Substitutions in a minibinder against bacterial glutamyl-tRNA amidotransferase

Target, bacterial glutamyl-tRNA amidotransferase (possibly a single domain): MALEDRLVEEMKQAMKSSDKLRLSTIRMIRTAVKNKEIEQRKPLDDEGIIRVIQGMVRKSEESVEQFKAGGRMDLVEKETKEIETMKSYLPQPLSREEVLKVIDQTIEETQATSLKDLGKVMKSLMPKLGGKVDGALVNQWVKERLSP

Starting binder, 87 residues: GDDDDDDLANLSDEEAMRIIALAKRLIKIAAAIMKAAGKSYVSYDEFKKLMQALFKLYGDVSEKAFDNLLDDNAGYYYQTFMDALNQ

A model of the two together, with the target as the first chain:
Amino acid sequence: MALEDRLVEEMKQAMKSSDKLRLSTIRMIRTAVKNKEIEQRKPLDDEGIIRVIQGMVRKSEESVEQFKAGGRMDLVEKETKEIETMKSYLPQPLSREEVLKVIDQTIEETQATSLKDLGKVMKSLMPKLGGKVDGALVNQWVKERLSP
Amino acid sequence: GDDDDDDLANLSDEEAMRIIALAKRLIKIAAAIMKAAGKSYVSYDEFKKLMQALFKLYGDVSEKAFDNLLDDNAGYYYQTFMDALNQ
Repeated sequence: MALEDRLVEEMKQAMKSSDKLRLSTIRMIRTAVKNKEIEQRKPLDDEGIIRVIQGMVRKSEESVEQFKAGGRMDLVEKETKEIETMKSYLPQPLSREEVLKVIDQTIEETQATSLKDLGKVMKSLMPKLGGKVDGALVNQWVKERLSP
Repeated sequence: GDDDDDDLANLSDEEAMRIIALAKRLIKIAAAIMKAAGKSYVSYDEFKKLMQALFKLYGDVSEKAFDNLLDDNAGYYYQTFMDALNQ
């Protein structure tokens, strides 16, 4: 099922179940997609829609940090649920276990032993992951694995 | 309950998109105003009050539906505003 079709179907289900937060989130996604399609004068394919959603997730994650700093845990809780909804439309990322296995294999292949080898490991590792995991998160996990 | 006809669940797809489009336009105006005032930080509560004031000047949709939209996706709209403020 194309991602656009899934968004429409889940919007209809949210309307039927009166899930107001999910509905507003899906409508925000669909509007952002339509605005991007008008801007580029072409329909977005699944990858284009995924990029839109990823950008929205980044903005929302930034706001969570601001709300935490301001002591607004009520907004943190609500925003976290919105982020979960948006992420549910993204392709399933590799699990932490799956990524750690590839990290360990790459560390062995490159004979990396310490943090000075981080760049060598990342250069070999990132093509293997195919963009299915956040590069900053992967960097953090490799650092942890190379640290004593 | 109260004002159920103004909830996004009760709106047509077209009406909901109009409300979202208005919110994004007013965010640009709000950011321009605060930037001209020399501000680089505006609290969430100040952002909300500014958006409500701009809605009274420019809004052509239900105020309740507009407020519900902003509240339902508060972080996204607030961060969109903060990003525009600091461009």

The site is mostly helical. On one side, target M28 offers a nonpolar surface near the basic R27, R30 and K34; on the other, target M56, F67 and L75 lie among the charged K59, E62, K78 and E79. The binder meets the first region with its N-terminal loop and helix 1, and the second with helices 2 to 4, while helix 4 also reaches target M28. All structures and outcomes here are computed, by scoring predicted interfaces, and none is measured.

1. The substitution L8F, in the binder's N-terminal loop, is predicted to be advantageous. L8 rests against target S24 and makes a backbone hydrogen bond to R27, whereas F8 has no consistent partner, so the contacts do not explain the gain. This becomes the working design.

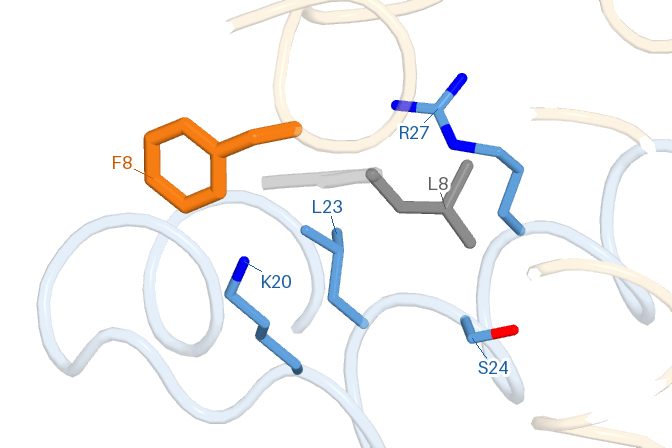
L8F near target K20, L23, S24 and R27, with the old side chain in gray, the new one in orange and target residues in blue. In every panel, a dashed line is a polar contact in that particular model; some don't hold up in repeat predictions, and the text doesn't count them.

2. D13W, in helix 1, lowers predicted affinity. The aspartate forms salt bridges with target R30 and K34; the neutral indole instead lies against T31 and K34. Binder M17 also loses its packing on T31 and K34, and binder D72 trades a salt bridge with target K78 for a hydrogen bond to S24. The new packing apparently cannot repay these losses, and D13 stays.

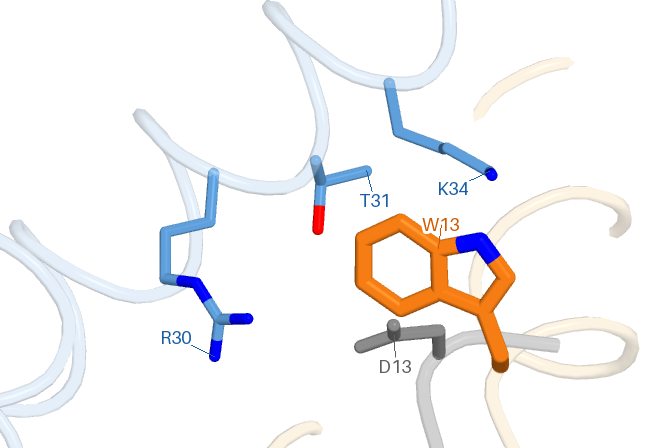
D13W with target R30, T31 and K34.

3. With L11D, in the N-terminal loop, predicted binding is reduced. The backbone hydrogen bond from L11 to target R27 disappears, and the aspartate finds no lasting contact despite the basic residues in this region. Helix 1 gains some packing, but the lost loop anchor may matter more. L11 is retained.

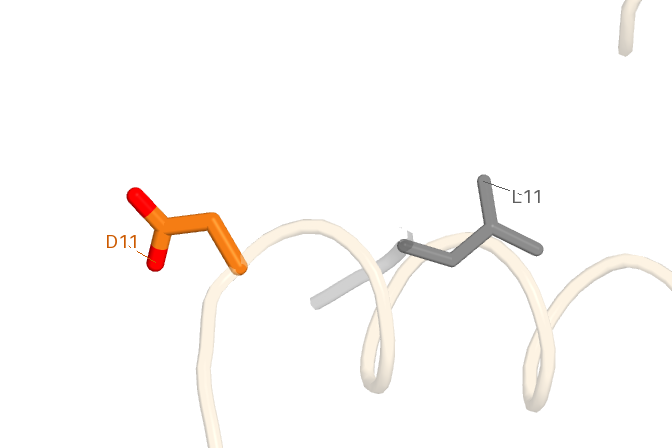
L11D, with the old binder overlaid on the new pose and no target residue near enough to draw.

4. The D13Y design is inferior to the working design by the score. Tyrosine lies against target K34 but forfeits the salt bridges to R30 and K34. As with tryptophan, an aromatic ring seems a poor exchange for a negative charge, and it is not kept.

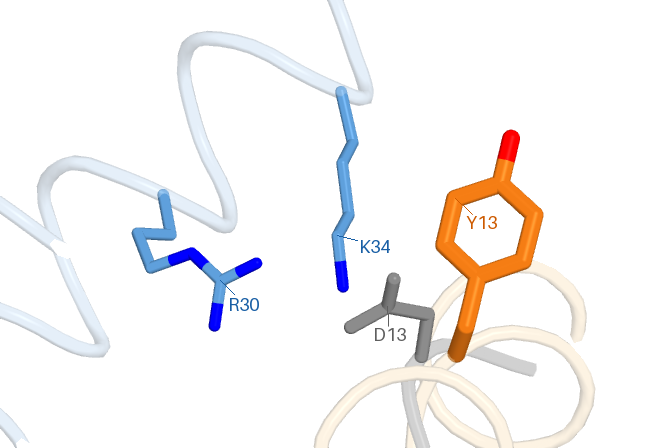
D13Y with target R30 and K34.

5. N10E leaves predicted binding essentially unchanged. This loop position is peripheral: asparagine only grazes target R27, and glutamate only grazes L23 and R27. Binder D7 and A9 gain contact with target K20, while binder M17 loses target T31. The working design keeps N10.

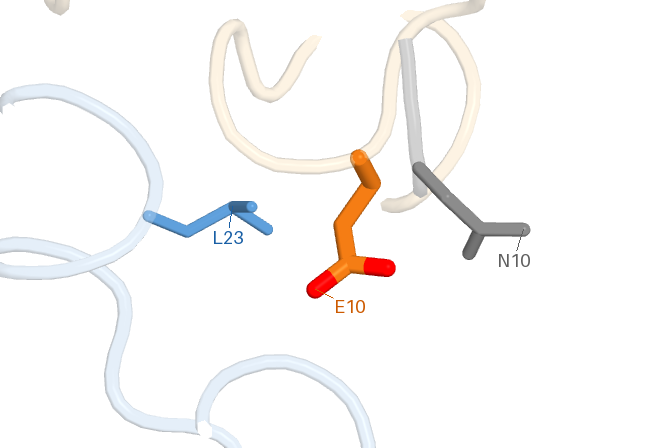
N10E beside target L23, with the old binder overlaid on the new pose.

6. Together, D13L in helix 1 and D45L in helix 2 are predicted to be strongly damaging. L13 merely brushes target R30 and T31, where aspartate pairs with R30 and K34, and L45 offers nothing in place of the salt bridge to target R72. Lost charge pairing is the likely cause, although neither substitution's share can be isolated. Both are discarded.

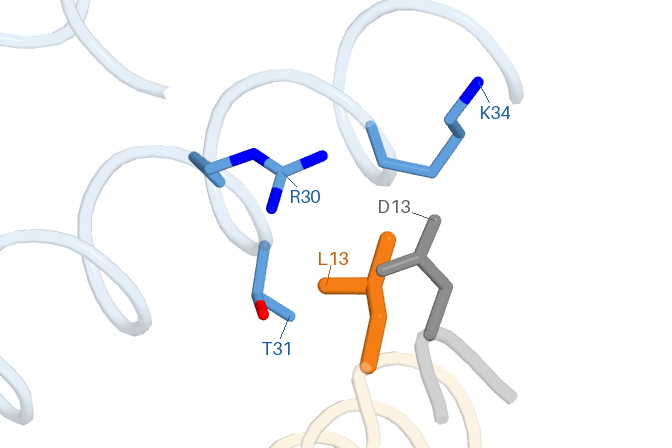
D13L with target R30, T31 and K34.

7. Predicted affinity is lower with D83A, in helix 4. Alanine removes both a salt bridge to target K59 and a close approach to the like-charged E62. The attraction appears to outweigh the repulsion, and D83 remains.

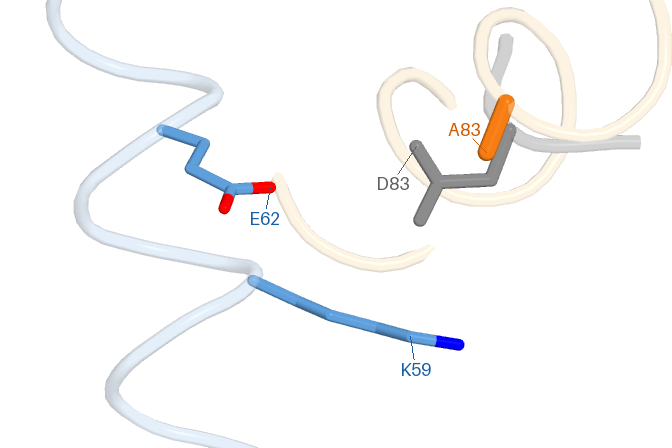
D83A with target K59 and E62.

8. Y77W, in helix 4, is predicted to be tolerated, without a clear gain. Either ring sits against target M28, suggesting that the larger one adds little useful surface. Binder A9 gains a backbone hydrogen bond to target R27, but the working design stays as it is.

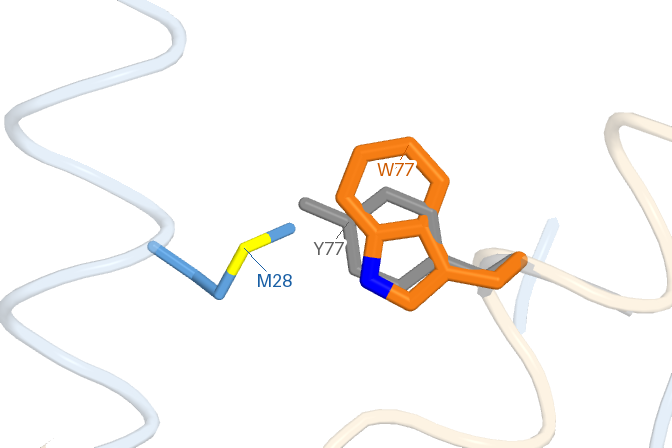
Y77W with target M28.

9. N73H, in the loop before helix 4, improves predicted binding. Histidine preserves the asparagine's hydrogen bond to target S24 and its contact with M28, adds a hydrogen bond to E82, and fits against S24, T25 and E82. The imidazole plausibly suits this mixed surface because it combines a flat face with two polar nitrogens. Neighboring binder D72 shifts toward target L21 and gives up its salt bridge to K78. H73 joins F8 in the working design.

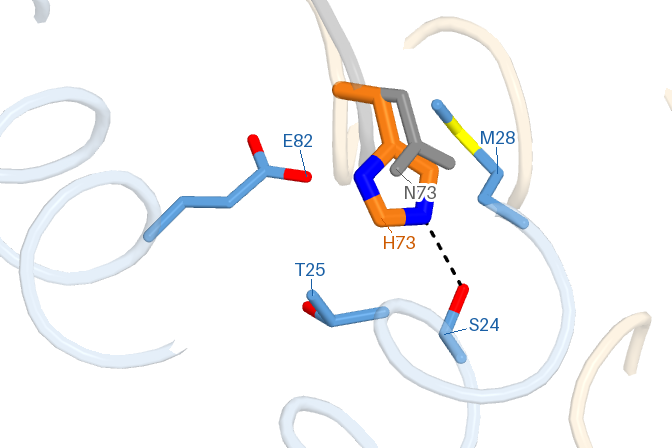
N73H with target S24, T25, M28 and E82.

10. Predicted binding is about the same with Y76Q, in helix 4. Glutamine touches target M56, K59 and M28 as tyrosine does, and replaces a backbone hydrogen bond to E79 with hydrogen bonds to S60 and the M56 backbone. Binder D72 regains target K78, while binder L69 loses target M28. These exchanges may cancel, and Y76 is kept.

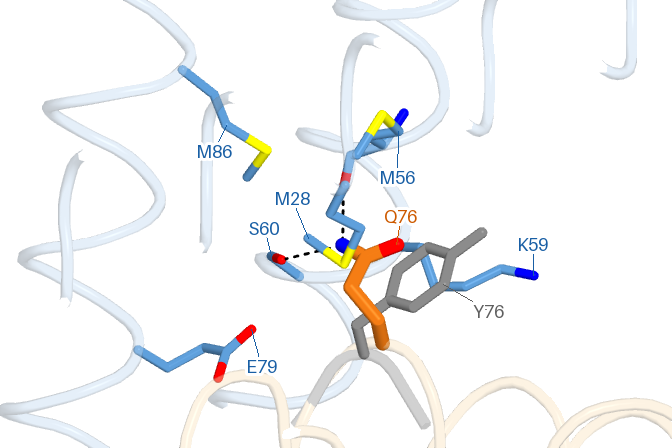
Y76Q with target M28, M56, K59, S60, E79 and M86.

11. G75Q, early in helix 4, gives a far lower predicted affinity. Glutamine retains the glycine's backbone hydrogen bond to target E79, presses against S63, V64, F67 and E79, and hydrogen bonds to the V64 backbone. Meanwhile binder D4 loses a salt bridge to target K20, and binder A9 loses target L23 and S24. A side chain here may crowd the helices and disturb how the binder sits. G75 stays.

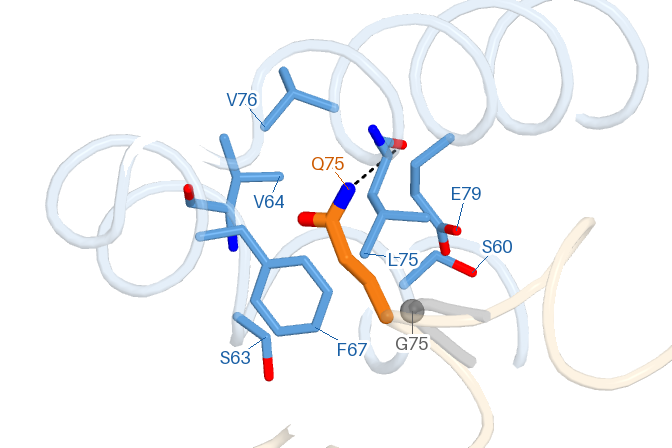
G75Q among target residues including S63, V64, F67 and E79.

12. The helix 4 pair G75S and Q79R is greatly inferior by the score. Serine adds packing against target S60 and E79 and hydrogen bonds to S63 and E79. Arginine, like the glutamine it replaces, lies along target K59 and E62, and it adds a salt bridge to E62 and a hydrogen bond to Q66. These extra contacts do not explain the decline. Crowding at binder position 75 would agree with G75Q, but R79 may also contribute, and neither is adopted.

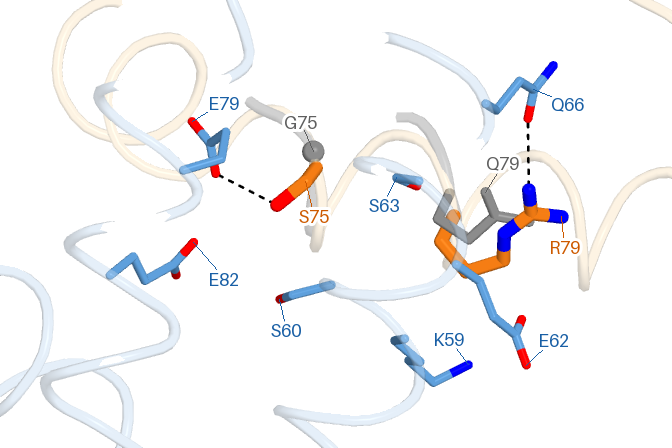
G75S and Q79R with target K59, S60, E62, S63, Q66, E79 and E82.

13. L11F makes no appreciable difference to predicted affinity. Phenylalanine maintains the loop's backbone hydrogen bond to target R27. Since aspartate loses that bond, a nonpolar side chain may help position the backbone. L11 remains in the working design.

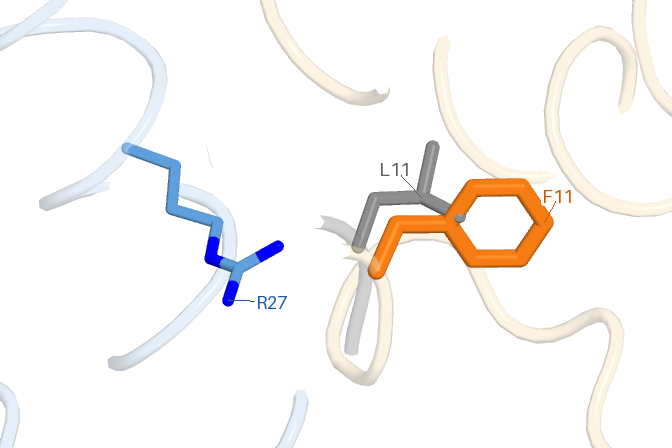
L11F with target R27.

14. The substitution D13E is predicted to be tolerated, with no net benefit. Aspartate in the working design pairs with target R27, R30 and K34, and glutamate keeps the latter two. Set beside the neutral replacements, this suggests that charge matters more than side-chain length. D13 is retained.

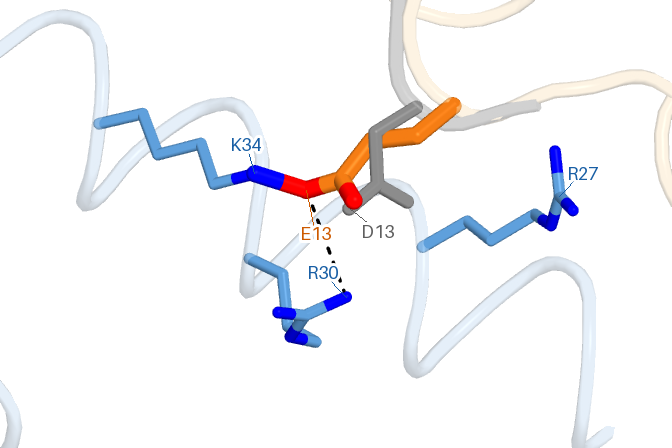
D13E with target R27, R30 and K34.

15. Combining A21N in helix 1 with A74P in helix 4 gives higher predicted affinity. A21 has no regular partner, whereas asparagine hydrogen bonds to target N35. A74 scarcely reaches target E79, whereas proline nestles against L75 and K78 and may also stiffen the start of its helix. Binder F8 and I20 gain interactions with target R27. Either substitution or both could be responsible, and both are carried forward.

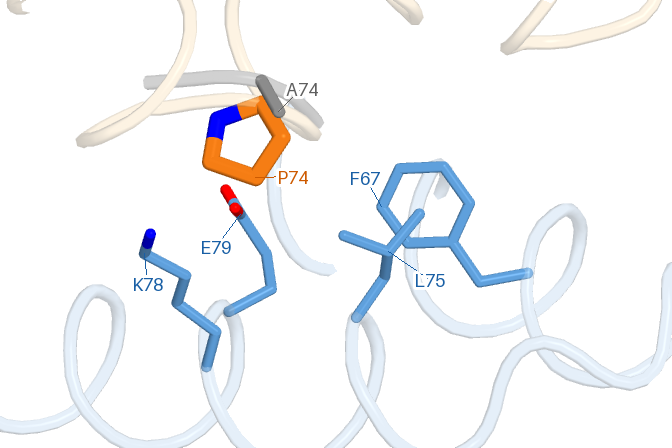
A74P with target F67, L75, K78 and E79.

16. S12V in the N-terminal loop and D72E in helix 3 together reduce predicted binding. Valine leans on target R27, which serine hardly meets, and glutamate exchanges the aspartate's contact with target L21 for a hydrogen bond to S24. Binder F8 leaves target S24 and R27 for M15, so a rearranged loop may be the cost, though the two effects cannot be separated. Neither is kept.

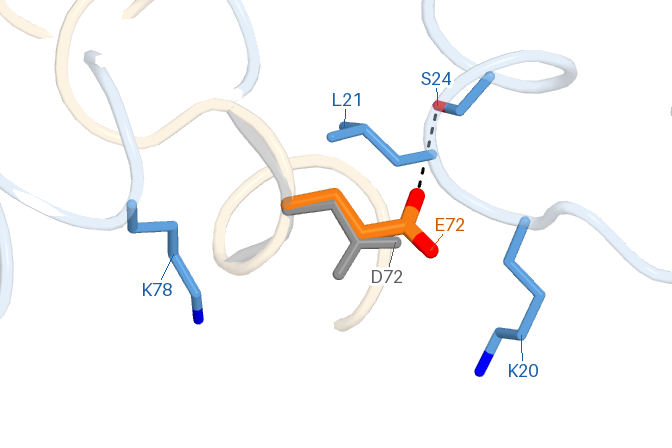
D72E with target K20, L21, S24 and K78.

The best design carries L8F, A21N, N73H and A74P. It is far superior to the starting binder by the score, and its interface is predicted with confidence.

Final binder: GDDDDDDFANLSDEEAMRIINLAKRLIKIAAAIMKAAGKSYVSYDEFKKLMQALFKLYGDVSEKAFDNLLDDHPGYYYQTFMDALNQ

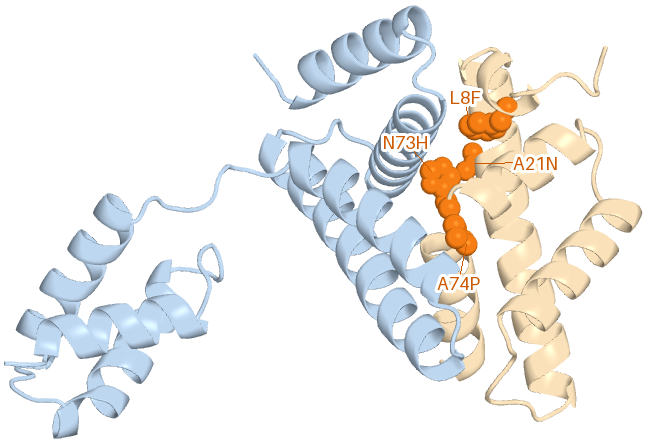
The final complex, with the target in pale blue, the binder in pale orange and the side chains from L8F, A21N, N73H and A74P as orange spheres.

The predictions favor an acidic residue at binder position 13, facing target R27, R30 and K34, and an aspartate at 83 opposite target K59. Binder D45 pairs with target R72, though it is never varied alone. At the center, they favor histidine at 73 to link target S24 and E82, and glycine at 75 against target E79. Binder Y76 and Y77 cover target M28, with glutamine tolerated at 76 and tryptophan at 77, while the unvaried Y44 and Y78 meet target F67. Binder N21 and P74 are favored as a pair, as are phenylalanine at 8 and a nonpolar residue at 11 individually. The predictions argue against removing the charge at 13 or 83, placing aspartate at 11, combining V12 with E72, or adding a side chain at 75, even one that makes more contacts.